# Fitting a minibinder to a TfoX N-terminal domain

How does a small protein grip a surface that is both oily and charged? Our site, on the TfoX N-terminal domain-containing protein from Branchiibius, mixes methionines and aromatic rings with arginines, lysines and exposed backbone. A binder must cover the nonpolar parts while compensating any polar groups it takes away from water.

The target sequence is: MEEIELLGRVRERLLTAGDVQEKRMFGSIAFMVNGTLRLAVGEKEDRVMMVRVDPEEYDEALAREGAAPAVMKARSMRNYLFLSDAAVVEDVDLQWWVDLALRSPDSTN

The starting minibinder, 63 residues in four helices, is: MTLKEYYNEFKEYIEKASEEKMELLESDPEGFTLRAMLAFGSKEPDEEYLKGIKKVIEKLLKQ

Computed backbone of the complex, before any changes:
Amino acid sequence: MEEIELLGRVRERLLTAGDVQEKRMFGSIAFMVNGTLRLAVGEKEDRVMMVRVDPEEYDEALAREGAAPAVMKARSMRNYLFLSDAAVVEDVDLQWWVDLALRSPDSTN
Amino acid sequence: MTLKEYYNEFKEYIEKASEEKMELLESDPEGFTLRAMLAFGSKEPDEEYLKGIKKVIEKLLKQ
Repeated sequence: MEEIELLGRVRERLLTAGDVQEKRMFGSIAFMVNGTLRLAVGEKEDRVMMVRVDPEEYDEALAREGAAPAVMKARSMRNYLFLSDAAVVEDVDLQWWVDLALRSPDSTN
Repeated sequence: MTLKEYYNEFKEYIEKASEEKMELLESDPEGFTLRAMLAFGSKEPDEEYLKGIKKVIEKLLKQ
């Protein structure tokens, strides 16, 4: 799936999400929603998206196809998951992930 | 220190920090955002990102 196509699909689903700011970081697009990093869209096949998750929903979200722990240098980020393109091929699945990210706790939690 | 040196210091911090120091970083919204995008991104950091790293290092690591 091309990054431009996925960006459009994500932007459409954020139209009513409140205060959304896009920031380019490392060539990827970070979506700041009400001041919190809730989503990012990138170009790597195994991590086309990163989503912020509520800790109470983490295990359920991780069990979905295409979800993986967000890991850097063997350290996981407890509030985020990486998604492969398999996670978001279908619009119903993309919507589920966007909704999950939008209900995640604010960044200070 | 140069922006590149701050960036290298930030990466080493994430790699080597104790659990307590990682919690300090993660309690700061800007620091947490910069860490998350460092893990996710696949290209070279932008100048604005590097300035953010310097700011976070100076705020959190210079107590």

Every structure and outcome here is computed, and none comes from an experiment. Each mutant is made from the running best, initially the starting design, and compared with it.

## The binder's loop and the rim of the site

Binder K43 pairs its backbone with target F26, rests against that residue and forms a salt bridge with target E43. Binder Y49 lies on target M25 and F26. What should K43N+Y49F do to engagement? Probably weaken it. The mutant has no reliable modelled pose, so we cannot trace the loss to particular contacts or to either substitution.

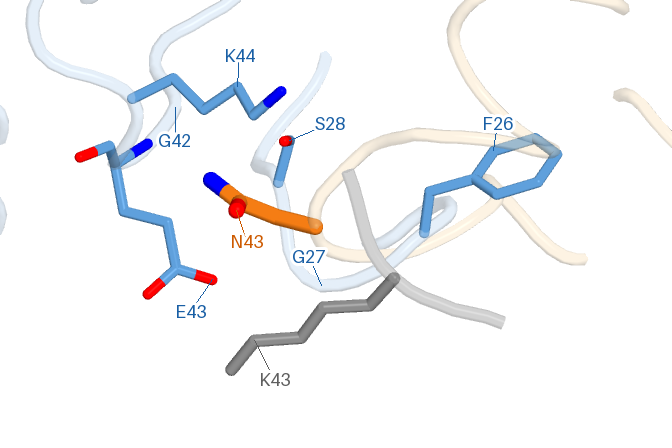
K43N is overlaid on the earlier pose near target F26 and E43, with the old side chain gray, the new one orange and target residues blue. Here and below, any dashes link polar atoms that lie close in one sampled model; some don't hold up in repeat predictions, and the text doesn't count them.

Binder E23 only grazes target R78, while binder R35 lies along target M77 and hydrogen-bonds to the backbone of S76. Would E23D+R35Y hurt binding? Yes, it is predicted to. Again the binder finds no dependable placement. Tyrosine may be unable to reproduce arginine's hydrogen bond, but the paired substitutions leave the cause open.

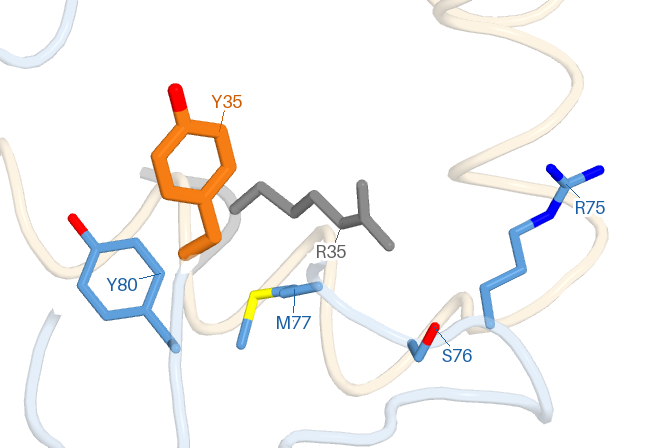
R35Y is overlaid on the earlier pose beside target R75, S76 and M77.

Binder D46 sits in the loop before helix 4, brushing target R24, M25 and F26. Does D46S enhance binding? No, predicted binding falls sharply, and the pose becomes uncertain. Such light contacts do not explain the loss, though the negative charge might matter near target R24.

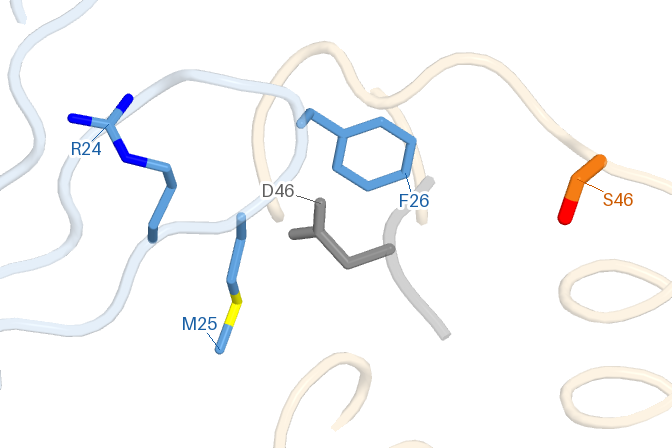
D46S is overlaid on the earlier pose near target R24, M25 and F26.

On helix 1, binder E15 just reaches target K73 and R75. Suppose we introduce E15K: is binding predicted to drop? Yes, and steeply. No convincing pose emerges, but repulsion is a reasonable inference, since a positive side chain replaces a negative one beside a positive patch.

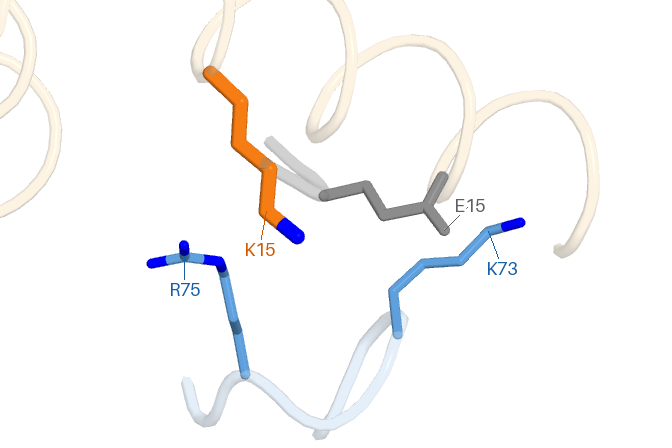
E15K is overlaid on the earlier pose beside target K73 and R75.

Binder I14 touches target M72 and makes a backbone hydrogen bond to R75, while the backbone of binder G41 bonds to target R47. Is I14W+G41W worse at binding than the running best? Yes, it is predicted to be worse, with no settled pose. Either large ring could crowd the interface, and replacing glycine also restricts the loop's backbone.

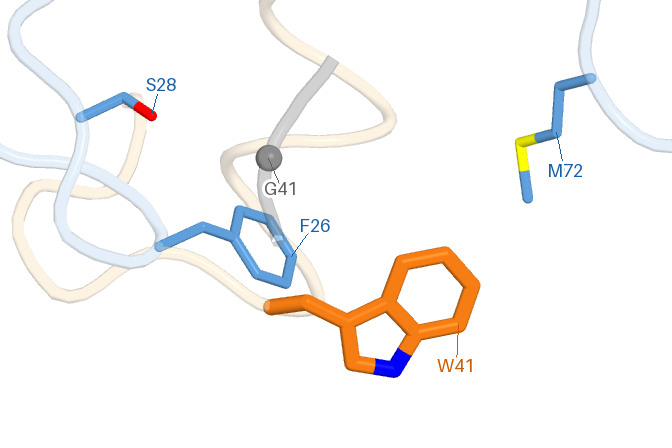
G41W is overlaid on the earlier pose near target F26, S28 and M72.

Binder E26, on helix 2, has no lasting contact with the target. Would E26D outcompete the running best? Plausibly it would: predicted binding improves, and this mutant becomes the running best. The shorter acid skims target R78 and N109. Elsewhere, binder T33 trades target L37 for M25, binder M37 gains target F26, and binder Y49 leaves F26 while bonding to the backbone of target R24. The benefit may come from this reseating, since the aspartate itself touches so little.

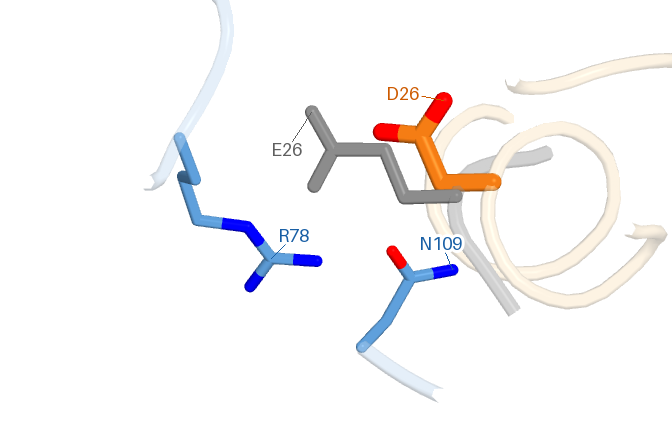
E26D is shown with target R78 and N109.

## Helix 3 and its flanks

Binder F32 now rests on target M77, Y80 and S107. Binder K43 keeps its backbone bond to target F26 and its salt bridge to E43, and touches G27. What do you expect of F32E+K43G? Predicted engagement is much stronger, and both substitutions are carried forward. Binder E32 forms a salt bridge with target R52 and a hydrogen bond with Y80, while still lying against that ring. Binder G43 retains the backbone bond, and binder P29 settles onto target S107 and T108. Glutamate seems to satisfy polar partners that phenylalanine could not, and glycine may relax the loop, but neither is tested alone.

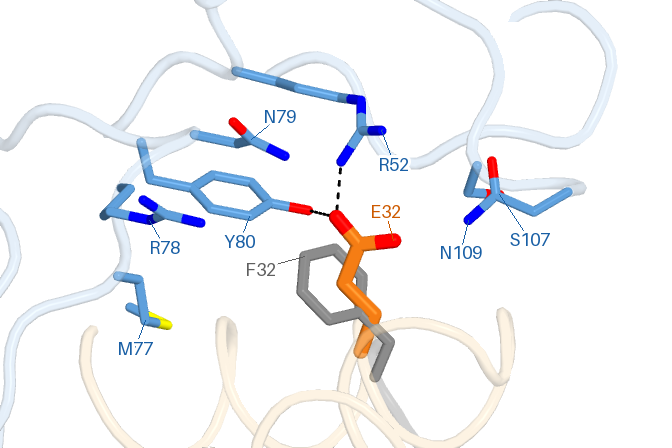
F32E is shown among target residues including R52, Y80 and S107.

Binder A39 nestles against target M72 and M77, its backbone bonded to R47. Would A39I hurt the binder's hold? Yes, the prediction is a weaker hold. Isoleucine keeps those contacts and adds target F82, yet binder E15 loses its packing on target K73, binder M37 loses target F26, and binder S42 loses its bond to target G27. The extra bulk probably nudges its neighbors out of place.

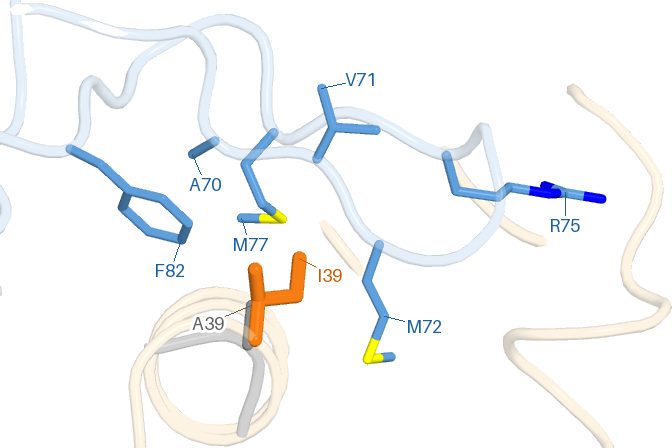
A39I is shown with target M72, M77 and F82.

In the running best, binder I14 holds target R75 through a backbone hydrogen bond. Does I14D enhance binding? No, it greatly reduces predicted binding. That bond survives, but binder M37 slips from target F26 and S28, and binder A39 loses its bond to target R47. An acid near arginine sounds attractive, yet no salt bridge forms there. Perhaps isoleucine's nonpolar shape helps support the binding face.

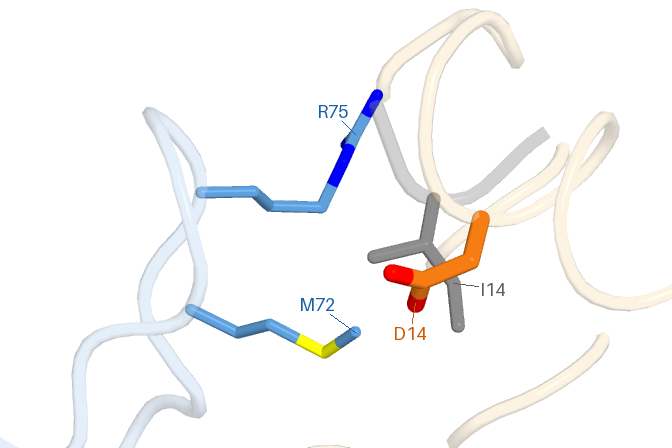
I14D is shown beside target M72 and R75.

Binder F40 fills a pocket lined by target S28, A40, V41, G42, R47, V48, M49, M50 and F82. Assume F40I is introduced: should binding drop? Yes, the predicted drop is large. Isoleucine makes backbone hydrogen bonds to target S28 and R47, but no longer packs against S28, V41, V48 or F82. Being hydrophobic is apparently insufficient, and the pocket seems to need the ring's reach and flat shape.

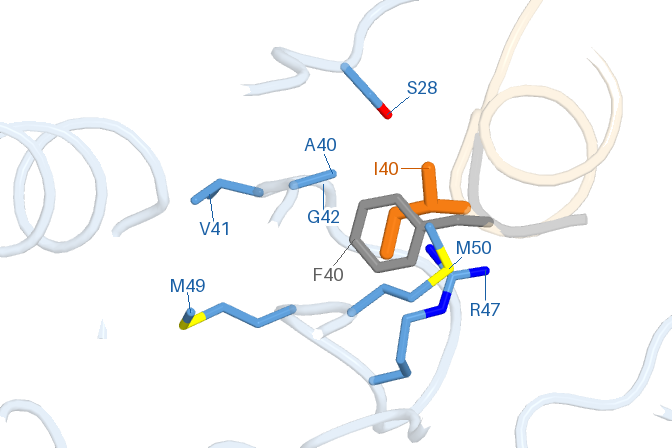
F40I is shown with target residues including A40, R47, M49 and M50.

Binder L34 leans on target F26, which binder E44 barely reaches. Is L34I+E44I worse than the running best? Yes, far worse in the prediction. Both positions keep their contacts, although binder P29 loses target S107 and binder S42 loses its bond to target G27. These changes hardly explain the size of the loss. Isoleucine's branching near the backbone could disturb either the helix or the loop.

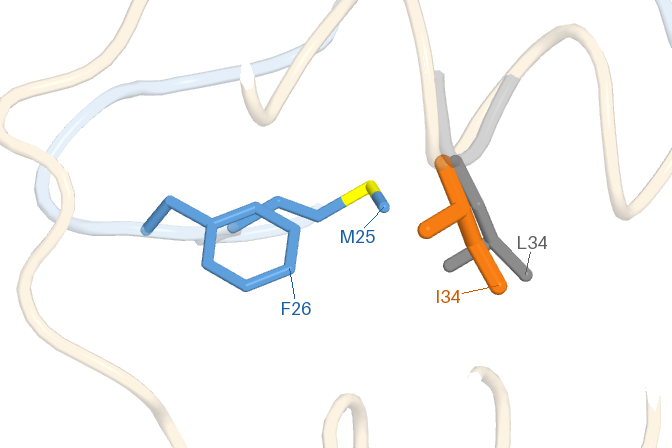
L34I is shown beside target M25 and F26.

Binder A17 makes a backbone hydrogen bond to target R75. Binder R35 sits near that same positive residue while holding target S76 and M77. Would A17E+R35A outcompete the running best? No, it is expected to lose by a wide margin. Binder E17 makes no stable contact, and binder A35 scarcely touches target M77. Binder E23 and D26 gain salt bridges to target R78, but these apparently cannot make up for the lost hydrogen bonds and packing.

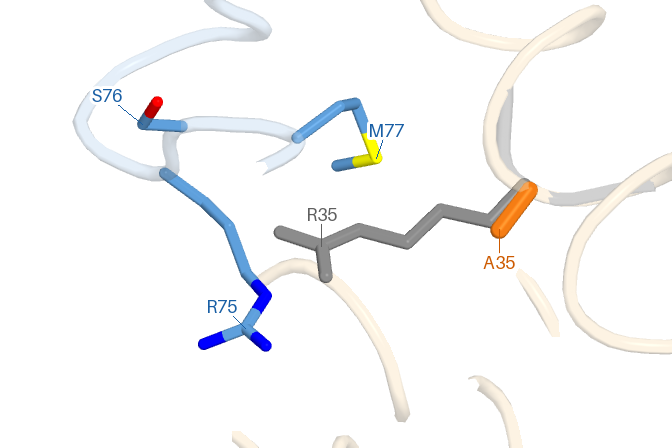
R35A is shown with target R75, S76 and M77.

Now change only that arginine, with its bond to target S76 and its packing on M77. What follows from R35N? Probably much weaker engagement. Asparagine loses the bond and only grazes the methionine. Although a like-charge pairing with target R75 disappears, arginine's long reach and hydrogen-bonding tip seem to be worth more than that relief.

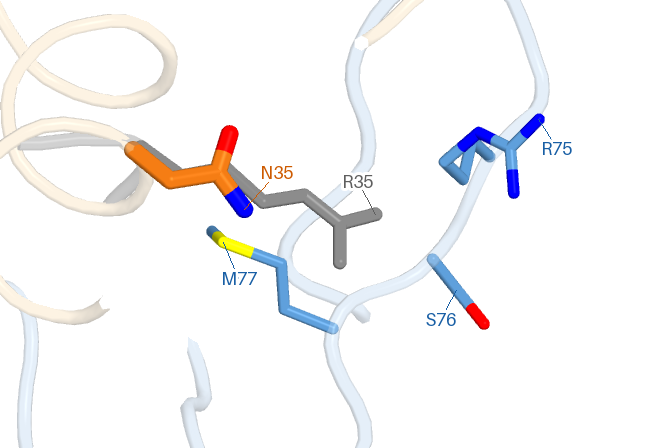
R35N is shown with target R75, S76 and M77.

Binder L38 spans target F26 and M72, and binder I14 supplies its backbone bond to target R75. Would I14M+L38S hurt binding? Yes, severely, according to the prediction, and no trustworthy pose remains. Serine would offer little to the nonpolar surfaces that leucine covers, though the methionine may share responsibility.

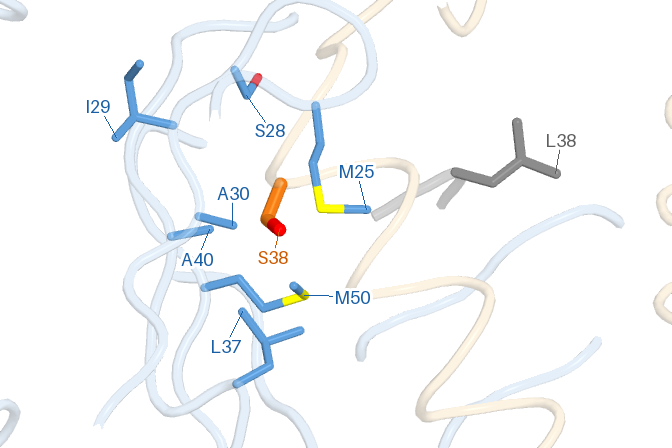
L38S is overlaid on the earlier pose, with target residues including M25, S28 and L37.

Binder M37 stretches across target M25, F26, S28, A30, L37 and A40. Does M37A enhance binding? No, computed binding is far weaker. Alanine reaches only target M25 and F26, probably leaving a gap where the flexible methionine followed the surface of the strands.

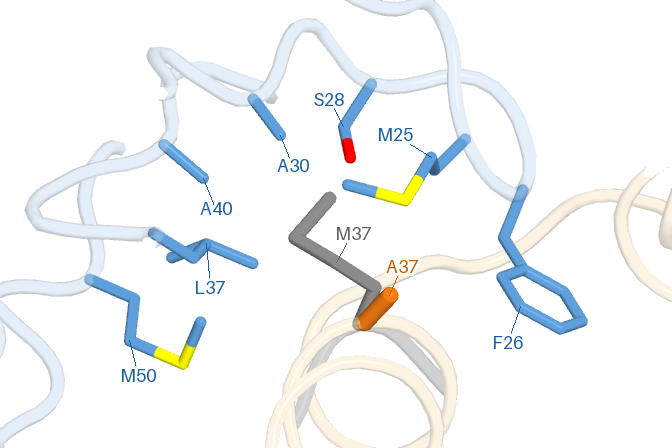
M37A is shown with target M25, F26, A30, L37 and A40.

## The outer helices

On helix 4, binder Y49 now packs only on target M25. If we introduce Y49D, is binding predicted to drop? No, it is predicted to rise, giving a new running best. Aspartate contacts target M25 and F26 and hydrogen-bonds to the backbone of F26. Binder S42 gains hydrogen bonds to target S28, and binder L34 reaches target M25. A short acceptor plausibly suits this exposed backbone and lets the neighboring loop settle.

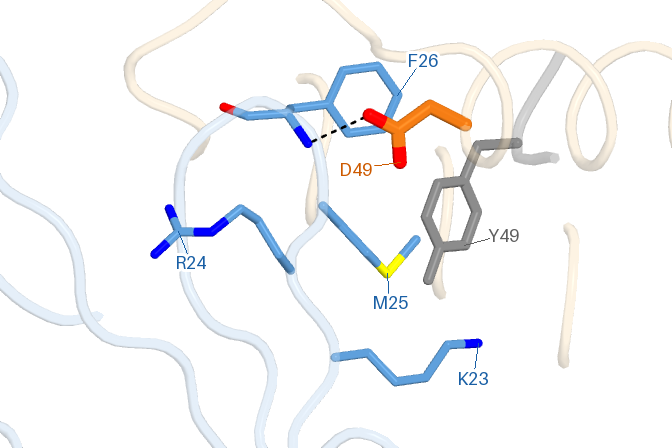
Y49D is shown beside target R24, M25 and F26.

Back on helix 1, binder E15 now lies against target K73 and forms a salt bridge with it. Is E15D worse than the running best? No, their predicted binding is comparable, and glutamate stays. Aspartate merely brushes target K73 and R75. Together with E15K, this suggests that the charge matters more than the particular salt bridge.

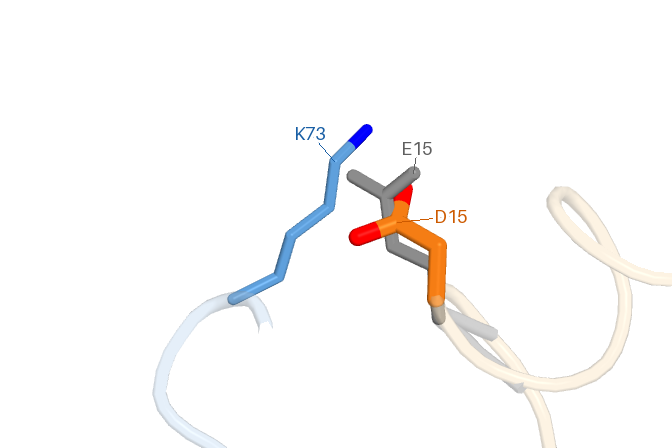
E15D is shown beside target K73.

## What the site asks of a binder

The best design carries E26D+F32E+K43G+Y49D. It has a confidently modelled interface and is predicted to bind far better than the start.

Its sequence is: MTLKEYYNEFKEYIEKASEEKMELLDSDPEGETLRAMLAFGSGEPDEEDLKGIKKVIEKLLKQ

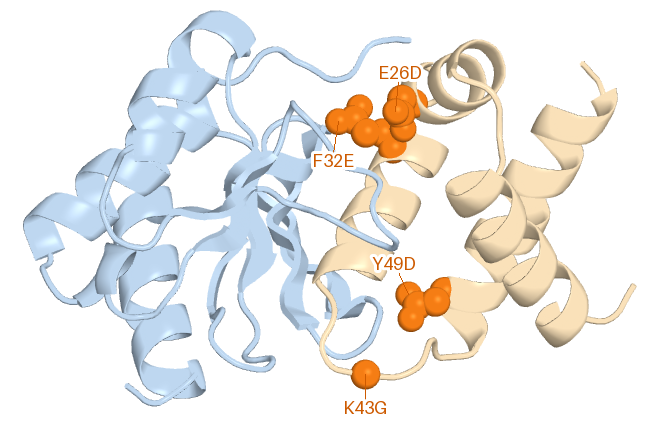
The final complex shows the target in pale blue and the binder in pale orange, with side chains that differ from the start as orange spheres.

The predictions favor a closely fitted core on binder helix 3: an aromatic ring at 40, a long, flexible nonpolar chain at 37, a small residue at 39, and an arginine at 35 reaching the backbone of target S76. Leucines at binder 34 and 38 cover target F26, although neither is tested alone.

Around that core, they favor acids at binder 15, near target K73, and at 32, facing target R52 and Y80, with the latter supported only alongside glycine at 43. Aspartate is preferred at binder 26, 46 and 49, the last bonding to the backbone of target F26.

The predictions argue against shrinking binder 35, 37 or 40, enlarging 39, putting a positive charge at 15, or replacing the isoleucine at 14 with an acid. Throughout, a new contact seems worthwhile only if the rest of the interface stays seated.